# Mutating a minibinder against a Kribbella N-acetyltransferase

The target is an N-acetyltransferase from Kribbella.

Target sequence: MLIDPRPSDDPALTLLLDLALKELFTRYPDSPSTHWVDPATSFLVALDDGDGLGCIGLMPVHDGVGEIKRMFVHENHRGQGIARRLVASVEAVARHRGATSLRLATGTRQPEAVALYESLGYRAISPYGKYVHDPLARCYAKRLT

Starting binder: MLTRRQFRYYARRARRISRRFLRKQGLDPSQFRVTLDDDGIVKVTDKAGEGSVPILAFKLPLP

Computed backbone of the complex, before any changes:
Amino acid sequence: MLIDPRPSDDPALTLLLDLALKELFTRYPDSPSTHWVDPATSFLVALDDGDGLGCIGLMPVHDGVGEIKRMFVHENHRGQGIARRLVASVEAVARHRGATSLRLATGTRQPEAVALYESLGYRAISPYGKYVHDPLARCYAKRLT
Amino acid sequence: MLTRRQFRYYARRARRISRRFLRKQGLDPSQFRVTLDDDGIVKVTDKAGEGSVPILAFKLPLP
Repeated sequence: MLIDPRPSDDPALTLLLDLALKELFTRYPDSPSTHWVDPATSFLVALDDGDGLGCIGLMPVHDGVGEIKRMFVHENHRGQGIARRLVASVEAVARHRGATSLRLATGTRQPEAVALYESLGYRAISPYGKYVHDPLARCYAKRLT
Repeated sequence: MLTRRQFRYYARRARRISRRFLRKQGLDPSQFRVTLDDDGIVKVTDKAGEGSVPILAFKLPLP
């Protein structure tokens, strides 16, 4: 398994993110939320023999703060530590780009994501940005230094 | 399932919402494609890259 940067039009990445959005809308069928990523978001993909196993996005670092977006592991490859490796890899990229902290938002209907991030040293924080008005959002952050 | 007339109505609504959002981000809406599927999922992608990651996605409530 290799974790490599991929462009936003990579076929493995776009397939994974299509699956991620379908799962997200299944978990939150009535949510009015919009799911935005900055066009300058960079992506890492976990690959095995050309098959996309999972992905993670990093939004542009601003004032030392990076933000994780679009973390997803294909359902057939869960429980194998792929998500932990993706998060570790994106933390290294964020540090290289000058981030001193990473933050993210997940939701009340994603307890497996909450458990993962807490196990990696992320702590709950007050909602930020648009998540201030989203009662289903749960925000987390980790200091990288 | 939507009729053809219903699909055209909701597709126009999806485009209107998406273009307004893009302008708020300082982006030019003419550079993006807006699609709507049968489940009411709207995706906004860069026209320059076929199959690009959607920069915006949301769900319209369909009848």

All structures and binding outcomes here are computed, not measured.

## Lys47Arg and Ala57Ile

Do Lys47Arg and Ala57Ile sacrifice binding strength? No, predicted strength improves, and this candidate becomes the template, the best design so far. Like alanine, Ile57 in the binder's third strand makes a backbone hydrogen bond with target His35 and touches Leu21 and Phe25. Its larger side chain may fill that hydrophobic patch better. Loop position 47 has no lasting contact either way.

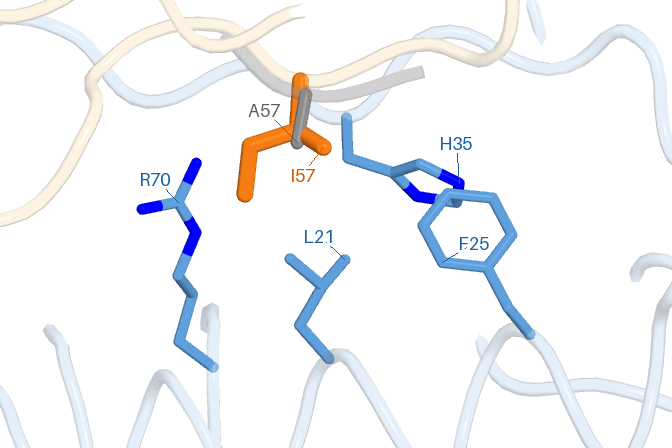
Ala57Ile near target Leu21, Phe25 and His35, with the old side chain gray, the new one orange and target residues blue. Each close-up shows one of several predicted models, with close polar atoms joined by dashes; a bond that most other predictions lack is treated as absent in the text.

## Gly49Asn and Ile57Ala

Gly49Asn with Ile57Ala: keep or toss? Toss; modelled binding worsens. Ala57 loses target Phe25, while Asn49, in a loop, gains a hydrogen bond to target Asp9. The decline fits a preference for isoleucine at 57, though Asn49 may contribute.

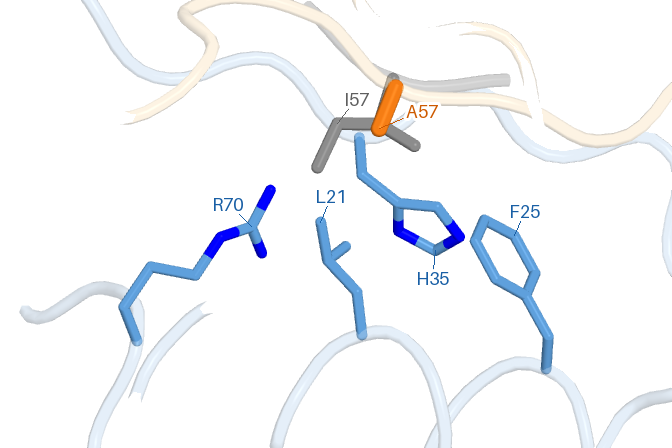
Ile57Ala beside target Leu21, Phe25 and His35.

## Phe21Gln and Gln25Ile

What do Phe21Gln and Gln25Ile do to the interaction? They are predicted to loosen it greatly. Both original residues lie in the binder's helix against target Trp36. The candidate cannot be placed reliably on the target, so the cause stays unclear.

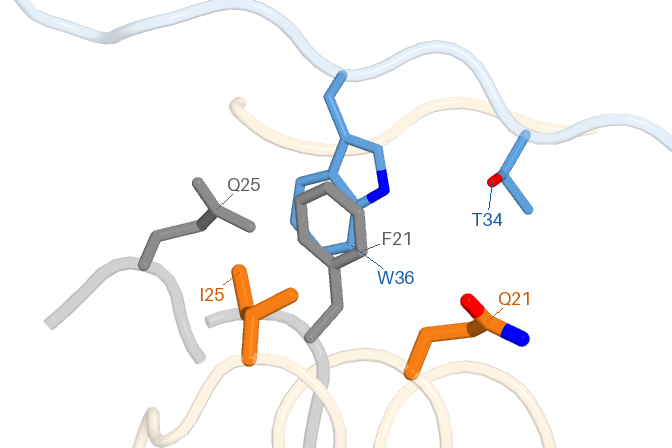
Phe21Gln and Gln25Ile near target Thr34 and Trp36.

## Pro54His and Lys59Tyr

Up, down or flat: where do Pro54His and Lys59Tyr take predicted binding? Far down. In the template, the backbone of Pro54 hydrogen-bonds to target Arg70, and Lys59 touches target Phe25 and bonds to the Pro29 backbone. No dependable complex emerges. Losing proline's rigidity or lysine's flexible, charged tip could be responsible.

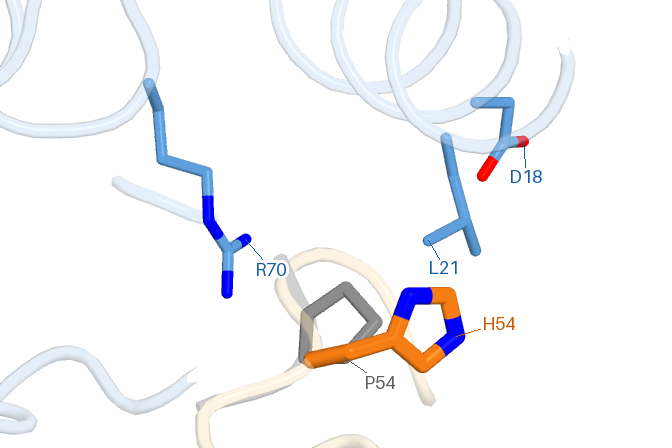
Pro54His with target Asp18, Leu21 and Arg70.

## Phe21Glu, Lys24Glu and Phe32Tyr

Are Phe21Glu, Lys24Glu and Phe32Tyr worth making? Probably, yes. A gain in binding is predicted, and all three enter the template. Helix position 21 moves from target Trp36 to Thr34, a plausible neighbor for polar glutamate. Position 24 stays free of the target, and strand position 32 still only grazes target Pro39. The credit cannot be divided.

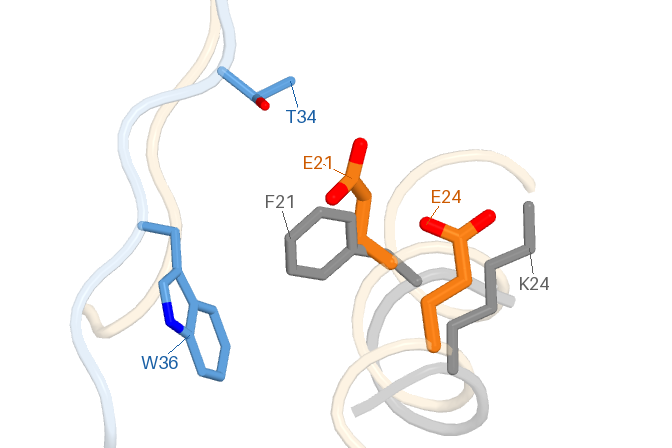
Phe21Glu and Lys24Glu, shown with target Thr34 and Trp36.

## Val53Leu and Ile55Trp

Do Val53Leu and Ile55Trp weaken or strengthen binding? They weaken predicted binding sharply. The template's loop residue Val53 nestles among target Ser8, Leu13, Leu17 and Phe43, while strand residue Ile55 meets target Trp36, Val37 and Pro39. Larger side chains may crowd these sites, but the candidate's position is too uncertain to tell.

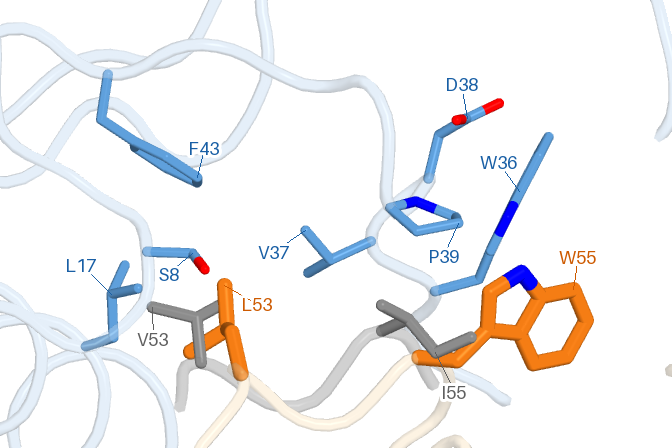
Val53Leu and Ile55Trp among target Leu17, Trp36, Pro39 and Phe43.

## Gln25Ile, Ile55Ser and Ile57Tyr

Do Gln25Ile, Ile55Ser and Ile57Tyr sacrifice binding strength? Yes, a great deal, by prediction. Ile25 still touches target Trp36, and Tyr57 adds contacts, including a hydrogen bond to target Arg70. Small, polar Ser55 keeps its backbone bond but stops packing against target Val37 and Pro39, which may outweigh those additions.

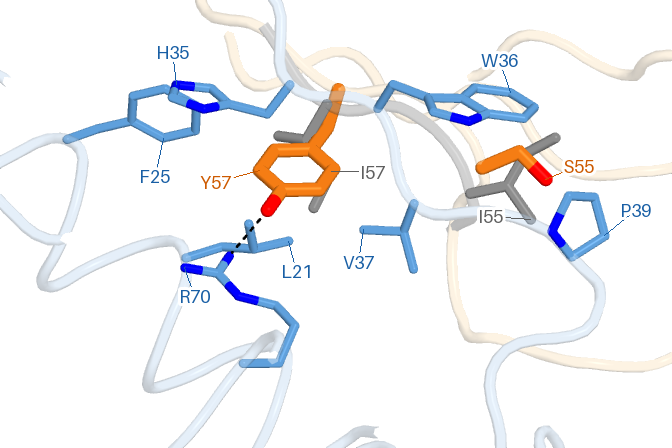
Ile55Ser and Ile57Tyr near target Phe25, Val37, Pro39 and Arg70.

## Gln25Ser, Ser52Gly and Ile55Val

Gln25Ser, Ser52Gly and Ile55Val: keep or toss? Toss; computed binding worsens. Ser25 retains target Trp36, and loop position 52 remains marginal. Val55 gives up side-chain contact with target Val37, and Pro54 loses its bond to target Arg70. Any of the three shorter residues could be at fault.

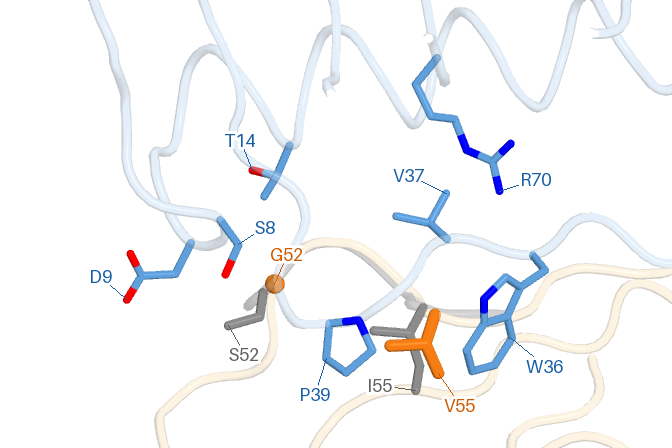
Ser52Gly and Ile55Val with target Ser8, Trp36, Val37 and Pro39.

## Lys43Arg and Leu56Ile

What do Lys43Arg and Leu56Ile do to the interaction? They tighten it in the model, and both join the template. Arg43, in the second strand, preserves the salt bridge to target Asp18 and also reaches Leu21. Ile56 touches target Trp36 as leucine does. Arginine's broad charged group and isoleucine's preference for strands could each help.

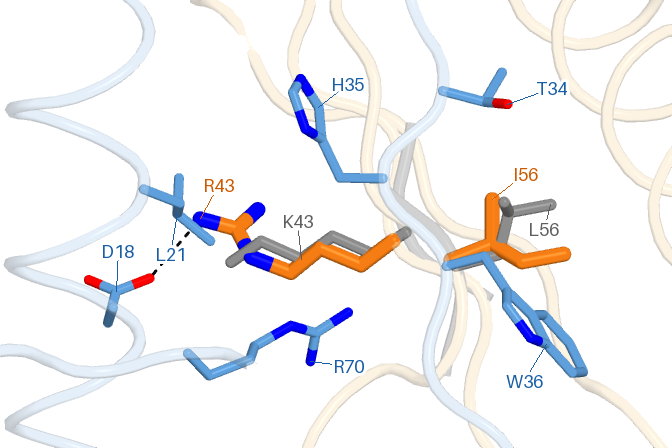
Lys43Arg and Leu56Ile near target Asp18, Leu21 and Trp36.

## Leu27Tyr and Gly49Asn

Up, down or flat for Leu27Tyr with Gly49Asn? Predicted binding goes far down. Loop residue Tyr27 keeps leucine's partners, target Trp36 and Pro39, and Asn49 again bonds to target Asp9. Elsewhere, packing against target Leu21 and Val37 thins and the Arg70 bond disappears. Both Asn49 candidates lose, suggesting that this loop may need glycine's flexibility.

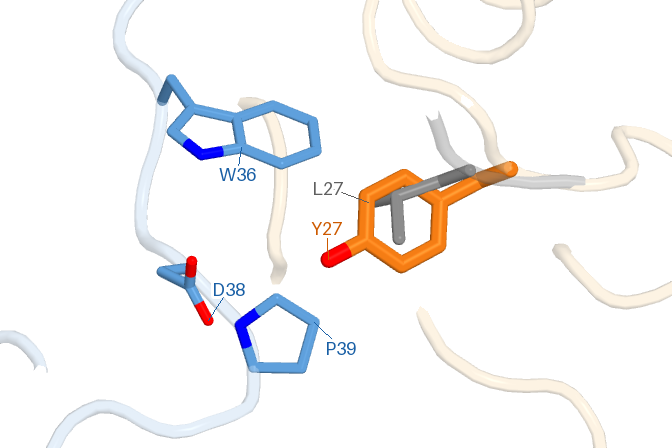
Leu27Tyr beside target Trp36, Asp38 and Pro39.

## Arg43Lys and Ile55Val

Are Arg43Lys and Ile55Val worth making? Probably not; binding is predicted to fall. Lys43 keeps both target Asp18 and Leu21, so those contacts do not explain any advantage for arginine. Val55 again packs less against target Val37, and the Arg70 bond goes. Either mutation could carry the cost.

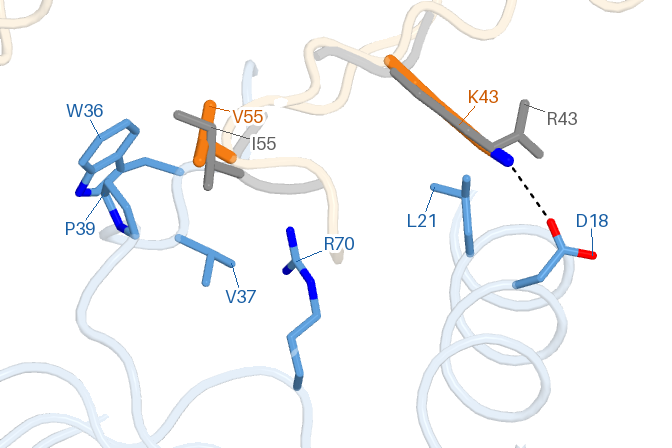
Arg43Lys and Ile55Val with target Asp18, Leu21 and Val37.

## Ser52Tyr and Lys59Arg

Do Ser52Tyr and Lys59Arg weaken or strengthen binding? They weaken it greatly in the model. Tyr52 rests on target Asp9, which serine only brushes. Arg59 keeps target Phe25 and bonds to the Pro29 backbone. These apparently favorable contacts leave the drop unexplained.

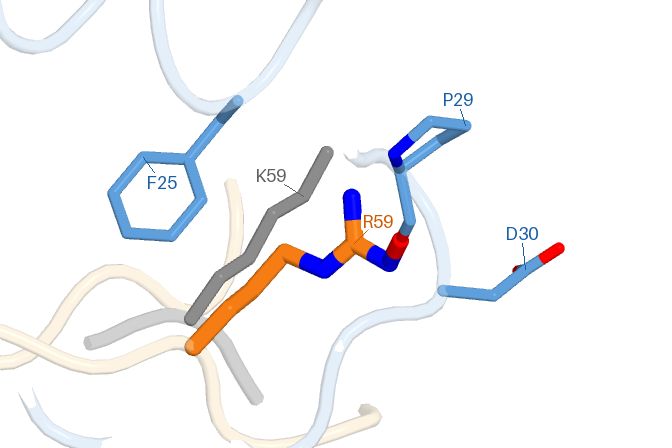
Lys59Arg near target Phe25, Pro29 and Asp30.

## Gln25Leu and Val53Leu

Do Gln25Leu and Val53Leu sacrifice binding strength? Yes, the predicted loss is large. Leu25 stays on target Trp36, but Leu53 loses target Leu13, Leu17 and the backbone bond to Ser8. Contacts of binder positions 27, 54 and 55 also slip. Leucine may be too long to sit where valine does.

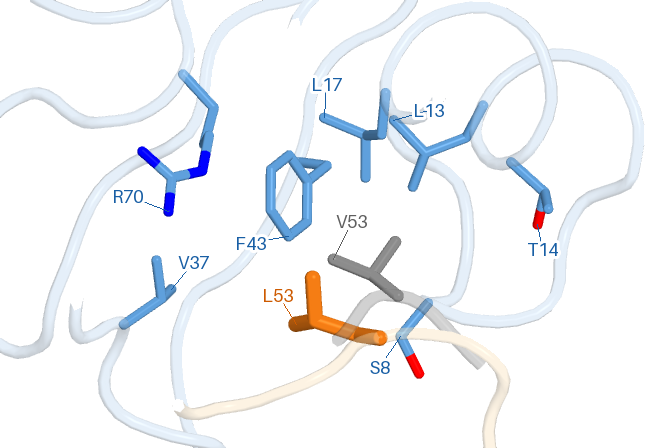
Val53Leu among target Ser8, Leu13, Leu17 and Phe43.

## Leu27Tyr and Ile55Val

Leu27Tyr with Ile55Val: keep or toss? Keep; predicted binding improves, giving a new template. Tyr27 holds target Trp36 and Pro39 and now hydrogen-bonds to Asp38. Val55 again drops its packing on target Val37, and the Arg70 bond goes, but binder Leu22, Ile56 and Ile57 gain target Trp36, Thr34 and His35, respectively. Each mutation loses in other company, so their value may depend on context. Perhaps the smaller valine lets tyrosine settle.

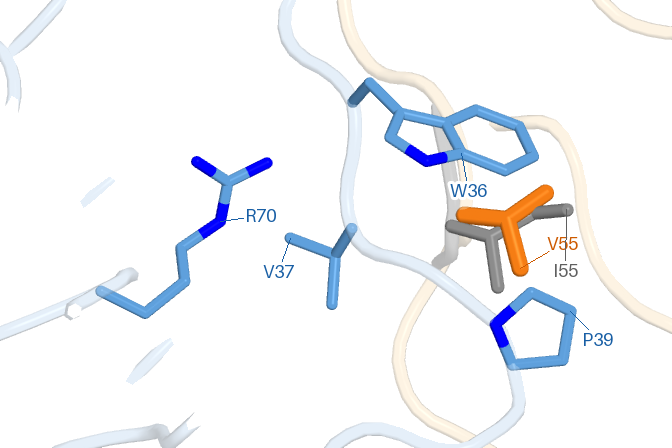
Ile55Val beside target Trp36, Val37 and Pro39.

## Arg43Tyr and Val53Ile

What do Arg43Tyr and Val53Ile do to the interaction? They are predicted to loosen it. Uncharged Tyr43 forfeits the salt bridge to target Asp18. Ile53 retains target Leu17 and Phe43 but loses Leu13 and Ser8, backbone bond included. Both losses are plausible causes.

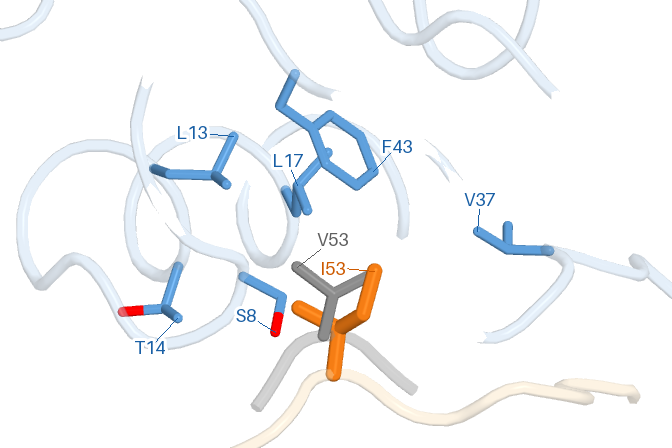
Val53Ile among target Ser8, Leu13, Leu17 and Phe43.

## Gln25Glu and Ser52Tyr

Up, down or flat for Gln25Glu with Ser52Tyr? Far down, by prediction. Glu25 still touches target Trp36, and Tyr52 only skims the target. Its neighbor Val53 loses target Leu13 and the Ser8 bond. Both Tyr52 candidates fare badly, hinting that bulk disturbs this loop, though neither isolates it.

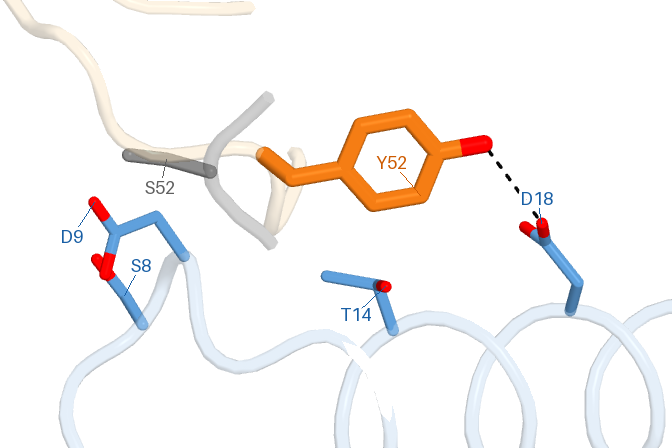
Ser52Tyr near target Ser8, Asp9 and Thr14.

## Glu21Thr and Lys59Glu

Are Glu21Thr and Lys59Glu worth making? Probably not; a steep fall in binding is predicted. In the template, Glu21 hydrogen-bonds to target Thr34 and forms a salt bridge with Lys130, while Lys59 lies against target Phe25. Threonine cannot form that bridge, and Glu59 reverses a charge. With no reliable complex, these remain possible causes.

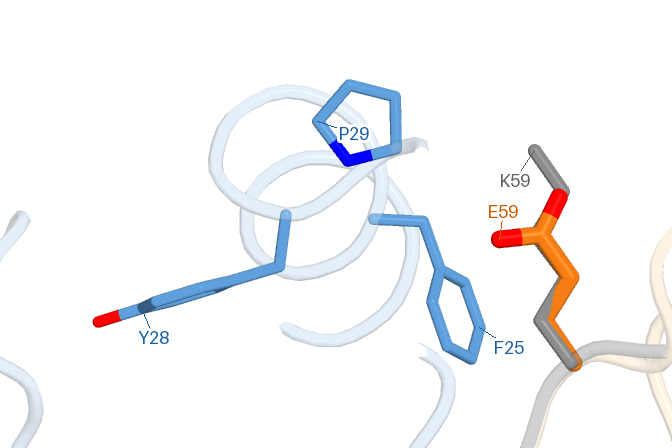
Lys59Glu near target Phe25, Tyr28 and Pro29.

## The resulting design

The best design is the Leu27Tyr and Ile55Val candidate, which also carries Phe21Glu, Lys24Glu, Phe32Tyr, Lys43Arg, Lys47Arg, Leu56Ile and Ala57Ile. Its interface is modelled confidently, and its predicted binding far exceeds the starting binder's.

Final binder: MLTRRQFRYYARRARRISRRELREQGYDPSQYRVTLDDDGIVRVTDRAGEGSVPVIIFKLPLP

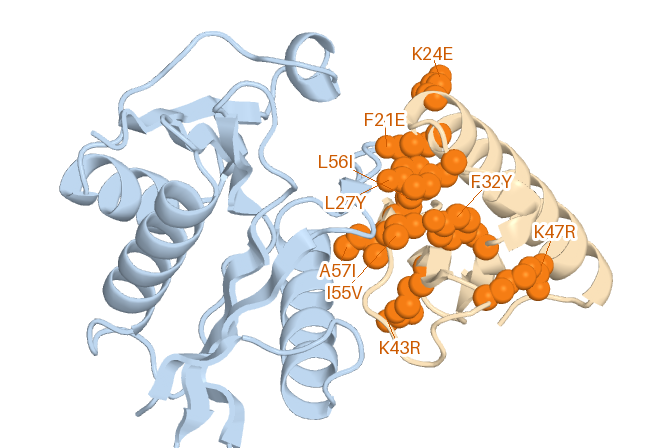
The final complex, with the target pale blue, the binder pale orange and side chains that differ from the start as orange spheres.

## What this target wants

The predictions favor a binder strand whose backbone pairs with target His35 and Val37 and carries branched hydrophobic side chains: isoleucine at 57 against target Leu21 and Phe25, isoleucine at 56 against Thr34 and Trp36, and isoleucine or valine at 55 against Trp36 and Pro39. Just before it, compact Val53 fits among target Leu13, Leu17 and Phe43 while bonding to Ser8.

Around this core, they favor Arg43 opposite target Asp18, Glu21 near target Thr34 and Lys130, and Tyr27, when paired with Val55, reaching target Asp38.

They disfavor larger residues at 53, serine or tryptophan at 55, tyrosine at 52, asparagine at 49, and replacing Gln25 or Lys59. Every candidate changes several residues, so these preferences remain inferences, and an added contact alone does not ensure better predicted binding.